Target, a STAS-like domain-containing protein from Morganellaceae: MDYVIKLADFTKTPMGRFISDSKSNSGEAFREEVIIPALNANNSIIINLDDVKFAIGSSFLEESIGGLIRLKGFTEEDIRKRIKIESSNEIYKLLIDKYIKIAEGIRVNKKGSE

Starting binder, a nanobody: QVQLQESGGGLVQPGGSLTLSCAASGYTGGIPIMGWFRQAPGKENEGVAAISPDGSKTTYADSVKGRFTISRDNAKDTVYLRMNSLKPEDTAIYYCASVEESFARNRNTFYWGQGTQVTVSS

This is the structural model for those sequences.
């Protein structure tokens, strides 16, 4: 039985990237305050994207999920093993896949140059 | 302006097959991620399948996996949904959609076709 996070329980308006833009509506806040604690307590989680008022922002998605790889030490393999995306909108699954791959590319390149 | 035109719907018996087409035009920038959605009477809109710009990645709702296949022909600017082993619960209006991403505005904008009816009944 997987632990379920509902985006709509965090915010109905997922339209910010950073906490400095919006403390309650940002991808950074969702990552730091919800996703990371859930991953620390569970081997795997489900993130359900349904029931928000507006289309989920591109920077919100990239910061919340891509930011795990870019900033928090996760690899693409970690994310794909430990996070499942549920959505009634299949396009979000492909958007998140794209953002994971971009973030992994940044992680690998940054590791190589450091 | 993005325009999406669905076709290929109709009446089919349970166990039958249909292929839907979505002709796309008017997008700026690169070829978009596209998908199929459906809405049955009295139900909320739900995603069915989505496909990446180059066609190399696809996703499916669990209810249609193994029965439906999304594909695209970018030379024709067309996305397809091949539906096999159709069930009465597949009865719905099927909509094609595309997304325009904007990181500068932190926005994903969805464009929708007008829909095509699929009816599965004995």
């Amino acid at each position: 039985m997987d632990y379920v996070i509902k985006l709509a329980d965090f915010t109905k308006t997922p339209m910010g990237r950073f906490i400095s833009d919006s403390k309650s509506n940002s991808g950074e806040a969702f990552r730091e305050e919800v996703i990371i604690p859930a991953l620390n307590a569970n081997n795997s989680i489900i993130i359900n994207l349904d029931d928000v008022k507006f289309a989920i922002g591109s920077s919100f998605l990239e910061e919340s999920i891509g930011g795990l790889i870019r900033l928090k030490g996760f690899t693409e393999e970690d994310i794909r093993k430990r996070i499942k995306i549920e959505s009634s909108n299949e396009i979000y699954k492909l958007l998140i896949d794209k953002y994971i791959k971009i973030a992994e590319g940044i992680r690998v390149n940054k590791k190589g140059s450091e | 302006q993005v325009q999406l035109q669905e076709s290929g719907g109709g009446l089919v018996q349970p166990g039958g097959s249909l292929t839907l087409s979505c002709a796309a035009s008017g997008y700026t920038g690169g070829i978009p991620i596209m998908g199929w959605f459906r809405q049955a009477p009295g139900k909320e809109n739900e995603g069915v399948a989505a496909i990446s710009p180059d066609g190399s990645k696809t996703t499916y709702a669990d209810s249609v996996k193994g029965r439906f296949t999304i594909s695209r022909d970018n030379a024709k600017d067309t996305v397809y949904l091949r539906m096999n082993s159709l069930k009465p619960e597949d009865t719905a209006i099927y909509y094609c959609a595309s997304v325009e991403e904007s990181f500068a505005r932190n926005r994903n904008t969805f464009y929708w076709g007008q829909g095509t009816q699929v009816t599965v009944s004995s």

The site combines a helical stretch of the target, E90 to K101, with S58, S59 and loops around M15, A55 and N89. All structures and binding effects here are computed; none is measured. Numbering is sequential along each chain, not an antibody scheme. Mutations are always in the binder, and each trial builds on, and is compared with, the best design so far.

## Trial 1

Q: T59 in CDR2 hydrogen-bonds to target E90 and packs against L94, while N106 in CDR3 bonds to the target backbone at M15 and S58 to F60. Verdict on T to Y at position 59 with N to T at 106?

A: Strongly detrimental, by prediction, with no reliable binding pose. Either mutation could disrupt those hydrogen bonds. The starting design stays.

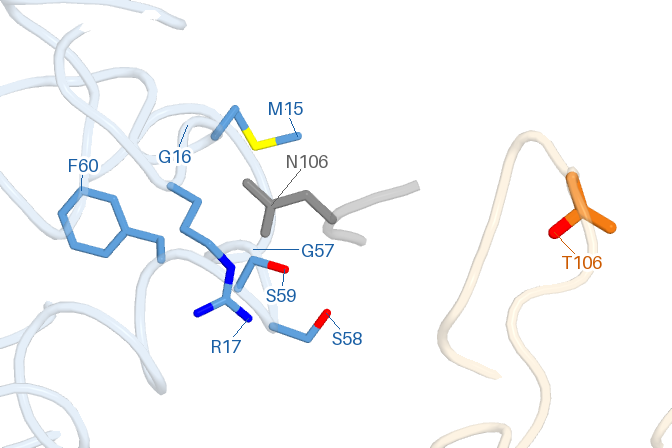
N to T at 106, overlaid on the earlier pose near target M15 and S58 to F60, with the old side chain gray, the new orange and the target blue. The close-ups each come from a single predicted structure, whose polar contacts are dashed; some don't hold up in repeat predictions, and the text doesn't count them.

## Trial 2

Q: Binder I51 grazes target L94, and F103 rests against target S58, S59, E62 and Y99. If I introduce I to M at position 51, F to L at 103 and N to T at 106, does predicted binding go down?

A: Yes, sharply, and no convincing complex forms. Threonine at 106 is common to both trials, making it a suspect, though it is never tested alone.

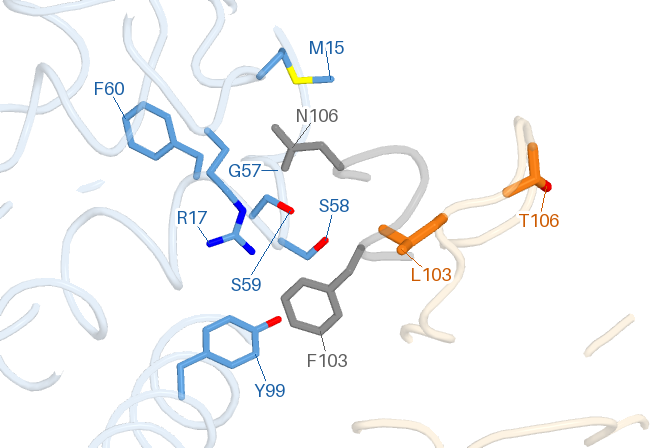
N to T at 106 and F to L at 103, overlaid on the earlier pose near target S58, S59 and Y99.

## Trial 3

Q: P53 in CDR2 has no lasting target contact. Is P to E at position 53 predicted to strengthen or weaken binding?

A: Predicted to strengthen it. The glutamate forms a salt bridge with target K98, and this charge pairing likely explains the gain. E53 is carried forward.

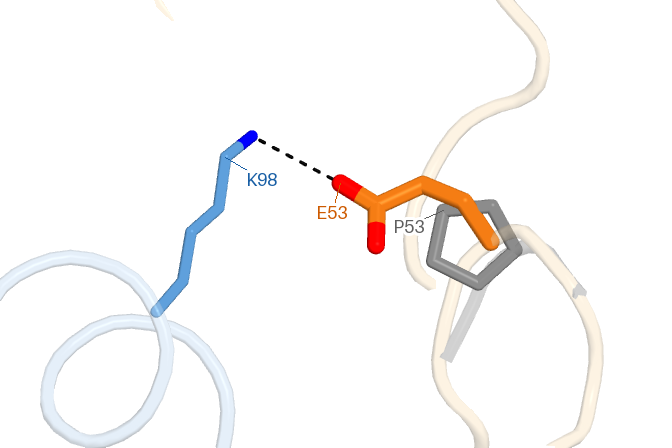
P to E at 53, with target K98.

## Trial 4

Q: G35 in CDR1 brushes target I91, the backbone of binder S102 bonds to target S58, and binder F103 lies against Y99 and its surroundings. Verdict on G to N at position 35, S to T at 102 and F to Y at 103?

A: Predicted to be very detrimental, leaving the pose uncertain. Each mutation adds bulk, so crowding is plausible.

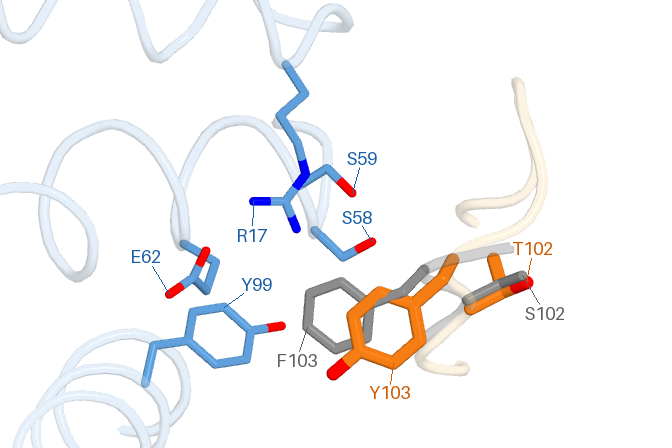
F to Y at 103 and S to T at 102, overlaid on the earlier pose near target S58, S59 and Y99.

## Trial 5

Q: E101 in CDR3 pairs with target K98 and hydrogen-bonds to Y99, while binder S102 and N106 bond around target S58 and S59. If I introduce E to F at position 101, S to F at 102 and N to L at 106, does predicted binding go down?

A: Yes, it drops steeply, with no dependable pose. Hydrophobic side chains cannot supply the polar bonds of E101 and N106, a likely cause.

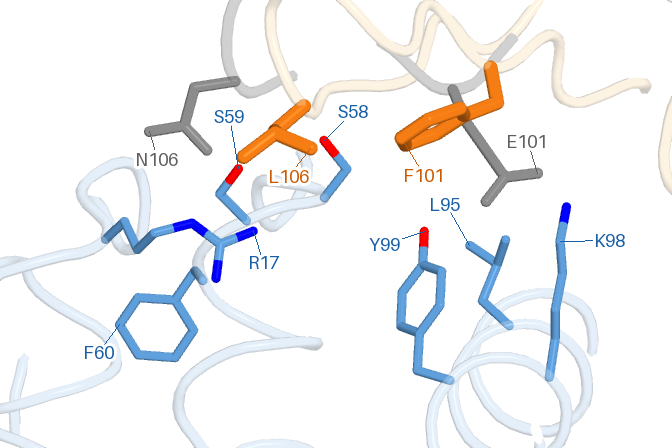
N to L at 106 and E to F at 101, overlaid on the earlier pose near target S59, K98 and Y99.

## Trial 6

Q: Binder N106 bonds to the target backbone at M15 and S59, binder N108 does so at I56, and binder T109 has no regular partner. Are N to D at position 106, N to L at 108 and T to I at 109 predicted to strengthen or weaken binding?

A: Neither; predicted binding stays about the same. D106 bonds to the target backbone at G16 and S58 to F60, apparently filling asparagine's role. L108 trades its hydrogen bond for packing on target Y92 and L95, and I109 touches nothing steadily. None is kept.

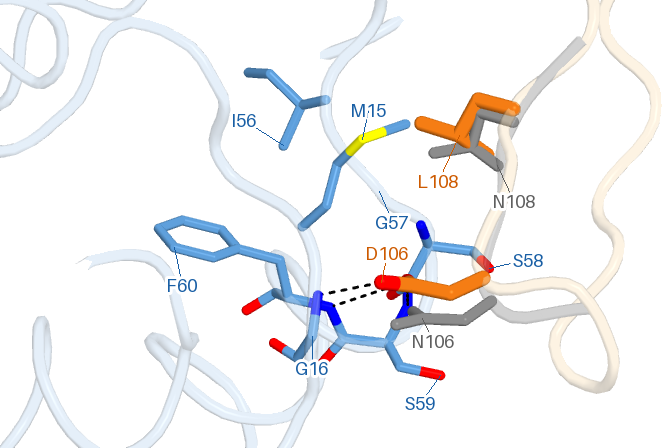
N to D at 106 and N to L at 108, with target G16 and I56 to F60.

## Trial 7

Q: Binder K57 sits near the like-charged target K101, binder R105 has no stable contact, and the backbone of binder R107 bonds to target S58. Verdict on K to R at position 57, R to G at 105 and R to E at 107?

A: Beneficial, by prediction. R57 packs against target K101 despite their charges, E107 settles against target M15, F54 and A55, and G105 skims the surface. Binder S102 and N108 gain backbone-to-backbone bonds with the target, while F103 loses some packing. CDR3 may fit better overall, but no single mutation can be credited. All three are kept.

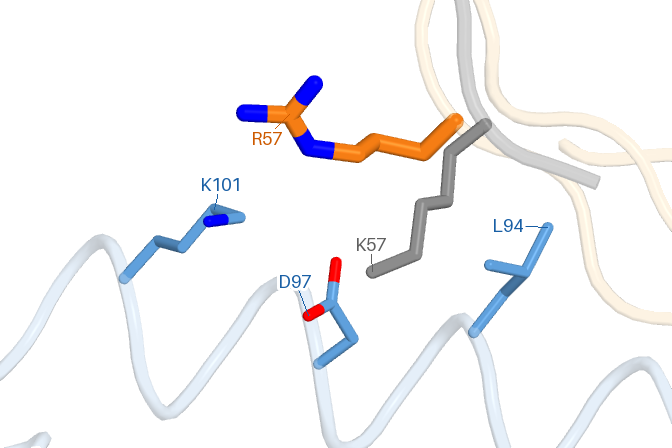
K to R at 57, with target L94, D97 and K101.

## Trial 8

Q: Binder A97 lightly touches target I91, and binder F110 nestles among target A55, N89, I91 and Y92. If I introduce A to V at position 97 and F to Y at 110, does predicted binding go down?

A: Yes, by a lot. V97 packs on target I91 and Y110 hydrogen-bonds to target N89, but the ring's packing on N89 and Y92 is lost. The added bulk may unseat it.

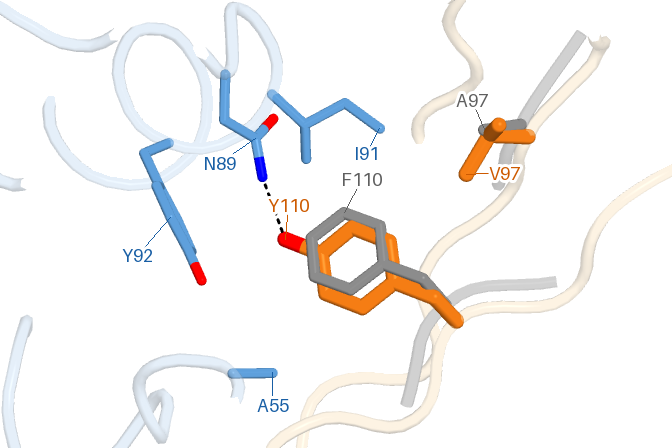
F to Y at 110 and A to V at 97, with target A55, N89, I91 and Y92.

## Trial 9

Q: P32 in CDR1 makes no steady contact, and binder S102 pairs its backbone with target S58 and S59. Are P to H at position 32 and S to D at 102 predicted to strengthen or weaken binding?

A: Neither; the prediction hardly moves. H32 finds no partner, and D102 keeps the backbone bonds, which need no serine side chain. Binder E101 gains packing on target S58, but the pair is not kept.

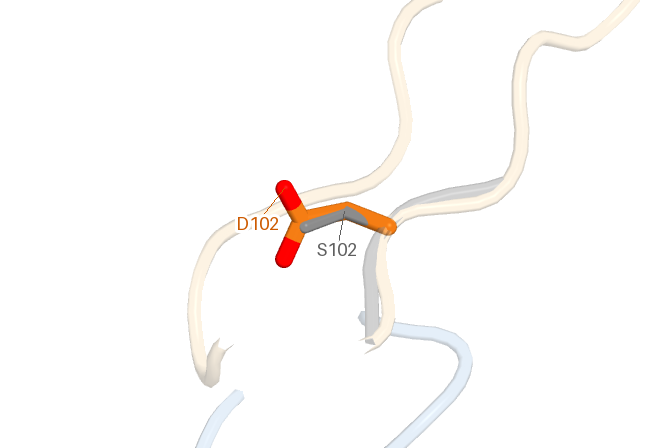
S to D at 102, with no target residue close enough to draw.

## Trial 10

Q: Binder A104 just reaches target S59, and F110 occupies its niche beside target Y92. Verdict on A to S at position 104 with F to Y at 110?

A: Highly detrimental, as modelled. Y110 again gains a bond to target N89 and loses packing there and on Y92. S104 has no steady contact, and binder F103 and N108 lose backbone bonds. The repeated pattern suggests that tyrosine's hydroxyl fits poorly.

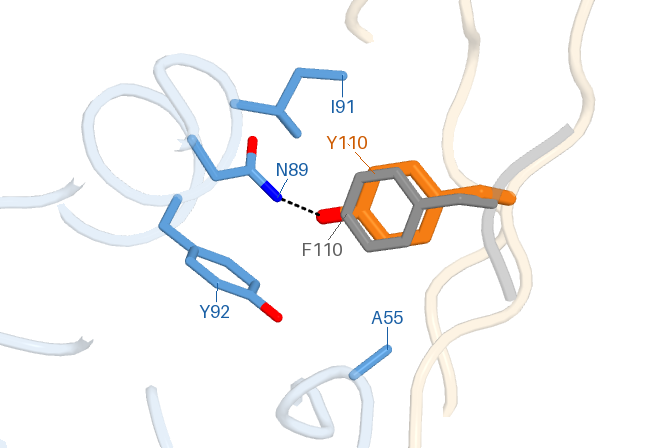
F to Y at 110, with target A55, N89, I91 and Y92.

## Trial 11

Q: Binder I33 packs against target I91, L94 and L95, with G35 at the edge of I91. Binder N106 now only brushes target M15 and G57. If I introduce I to L at position 33, G to W at 35 and N to H at 106, does predicted binding go down?

A: Yes, heavily, and no credible pose emerges. Tryptophan probably lacks room where glycine sat, though the other mutations may contribute.

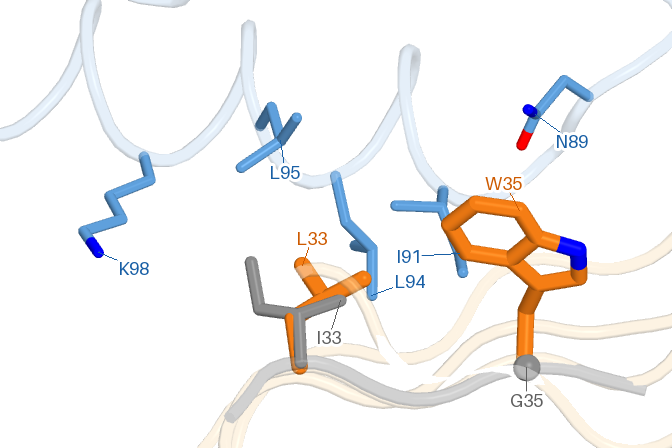
I to L at 33 and G to W at 35, overlaid on the earlier pose near target I91, L94 and L95.

## Trial 12

Q: I31 in CDR1 has no consistent contact, and binder S102 holds target S58 and S59 through its backbone. Are I to L at position 31 and S to D at 102 predicted to strengthen or weaken binding?

A: Predicted to strengthen it, and both are kept. L31 has no steady partner and D102 retains the same bonds, while binder T59 and E101 gain packing on target E90 and S58, respectively. D102 also appeared in neutral trial 9, so the contacts do not clearly explain the gain.

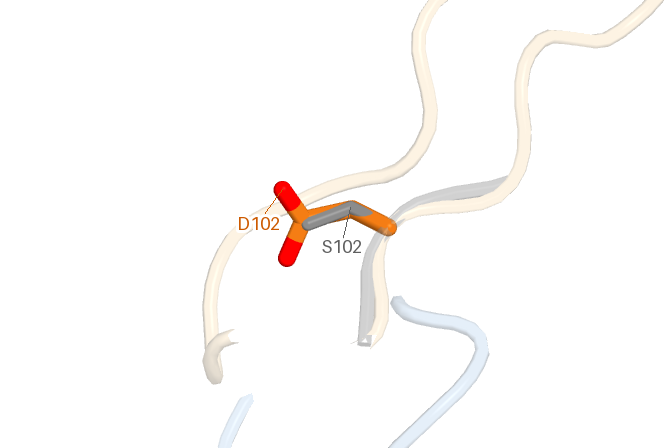
S to D at 102, with no target residue within drawing range.

## Trial 13

Q: Binder E53 pairs with target K98, and binder G105 skims target M15, G16 and S59. Verdict on E to T at position 53 with G to D at 105?

A: Detrimental, by prediction. T53 loses the salt bridge, and neighboring CDR2 packing thins. D105 bonds to target S59 and the R17 backbone but approaches negative D21. The lost bridge is a likely cause, given trial 3, and repulsion may add to it.

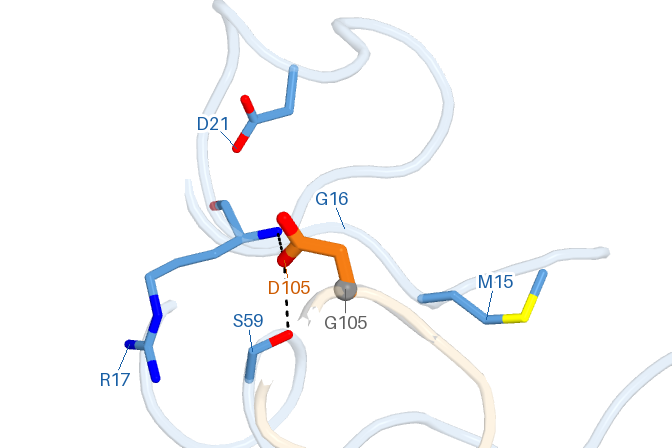
G to D at 105, with target G16, R17, D21 and S59.

## Trial 14

Q: Binder I33 covers target I91, L94 and L95, binder I51 grazes L94, and binder D102 makes backbone bonds to target S58 and S59. If I introduce I to S at position 33, I to V at 51 and D to E at 102, does predicted binding go down?

A: Yes, drastically, with no trustworthy pose. A small polar serine probably cannot cover that hydrophobic patch.

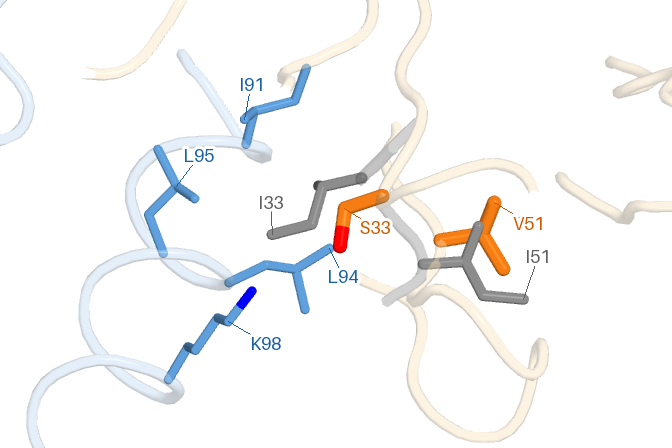
I to S at 33 and I to V at 51, with target I91, L94 and L95.

## Trial 15

Q: Binder G35 and G105 touch the target only lightly, while F103 packs against target S58 and Y99. Are G to D at position 35, F to S at 103 and G to I at 105 predicted to strengthen or weaken binding?

A: Predicted to weaken it greatly, with no well-defined complex. Losing the ring, or placing a charge beside target I91, could each be responsible.

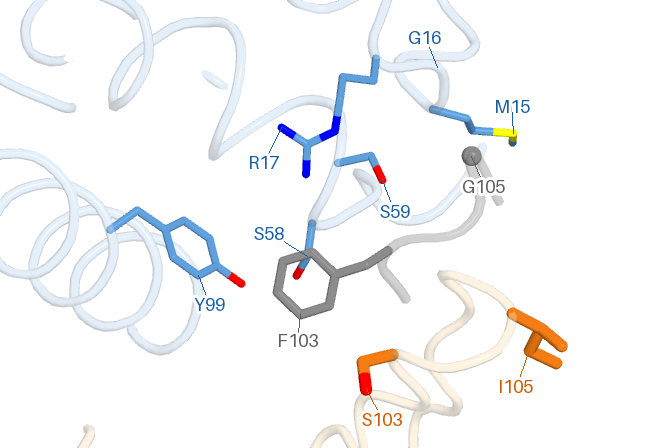
F to S at 103 and G to I at 105, overlaid on the earlier pose near target G16, S58 and Y99.

## Trial 16

Q: Binder G35 borders target I91, and binder F103 leans on target S58 and Y99. Verdict on G to V at position 35 with F to Q at 103?

A: Severely detrimental in the prediction, with the pose unresolved. Every replacement at either position accompanies a large loss, suggesting that 35 has little room and 103 suits phenylalanine, though neither changes alone.

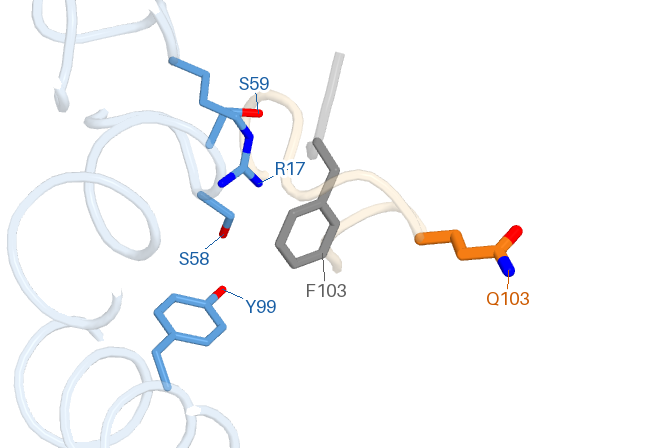
F to Q at 103, overlaid on the earlier pose near target S58, S59 and Y99.

## Trial 17

Q: Binder E107 lies against target M15, F54 and A55 and bonds to the A55 backbone; binder F110 sits between A55 and Y92. If I introduce E to I at position 107 and F to L at 110, does predicted binding go down?

A: Yes, it falls far, and no firm pose is found. Isoleucine's side chain cannot hydrogen-bond, and leucine may fill the ring's niche poorly.

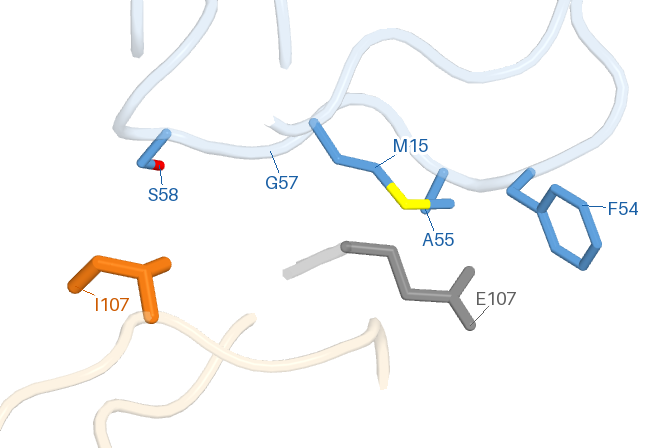
E to I at 107, overlaid on the earlier pose near target M15, F54 and A55.

## Trial 18

Q: Binder R57 now forms a salt bridge with target D97, G105 skims the target's M15 loop, and E107 packs and bonds at target A55. Are R to K at position 57, G to R at 105 and E to Q at 107 predicted to strengthen or weaken binding?

A: Predicted to weaken it substantially. K57 loses the bridge but stays near positive target K101, R105 finds no partner, and Q107 keeps only a backbone bond, to target S58. Binder D102 loses its backbone-to-backbone pairing. This nearly reverses trial 7 and probably undoes its fit.

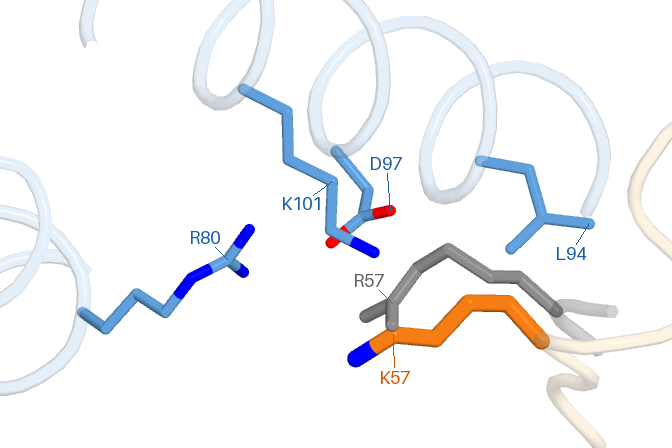
R to K at 57, with target R80, D97 and K101.

## What this target favors

The best design overall, from trial 12: QVQLQESGGGLVQPGGSLTLSCAASGYTGGLPIMGWFRQAPGKENEGVAAISEDGSRTTYADSVKGRFTISRDNAKDTVYLRMNSLKPEDTAIYYCASVEEDFAGNENTFYWGQGTQVTVSS

It carries L31, E53, R57, D102, G105 and E107, and is predicted to bind far better than the start, with a confidently modelled interface.

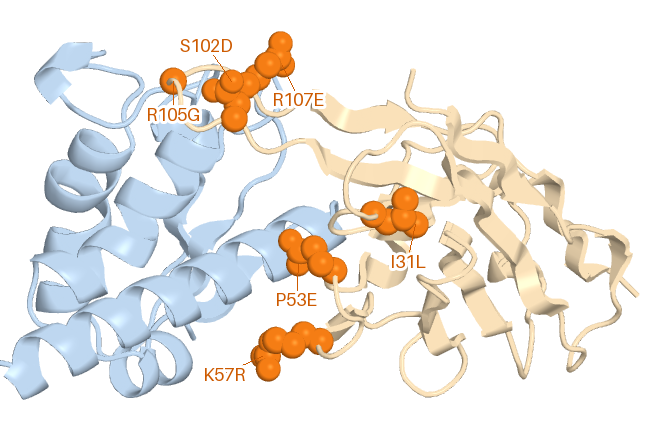
The final complex, with the target pale blue, the binder pale orange and the changed side chains as orange spheres.

The predictions favor hydrophobic cover for target I91, L94 and L95, supplied by binder I33, F37, A50 and V99, with glycine left at 35. They favor phenylalanine at binder 103, against target Y99, and at 110, against target I91 and Y92.

Around that core, they favor glutamates at binder 53 and 101 for target K98, arginine at 57 for target D97, and threonine at 59 for target E90. In CDR3, the preferred arrangement has backbone bonds from 102 and 108 to target I56, S58 and S59, glycine at 105, asparagine or aspartate at 106, and glutamate at 107 beside target A55.

Only E53 is tested alone, so the other preferences are inferences. The predictions argue against adding bulk at binder 35, putting serine at 33, replacing either ring at 103 or 110, even with tyrosine, and giving up the salt bridges.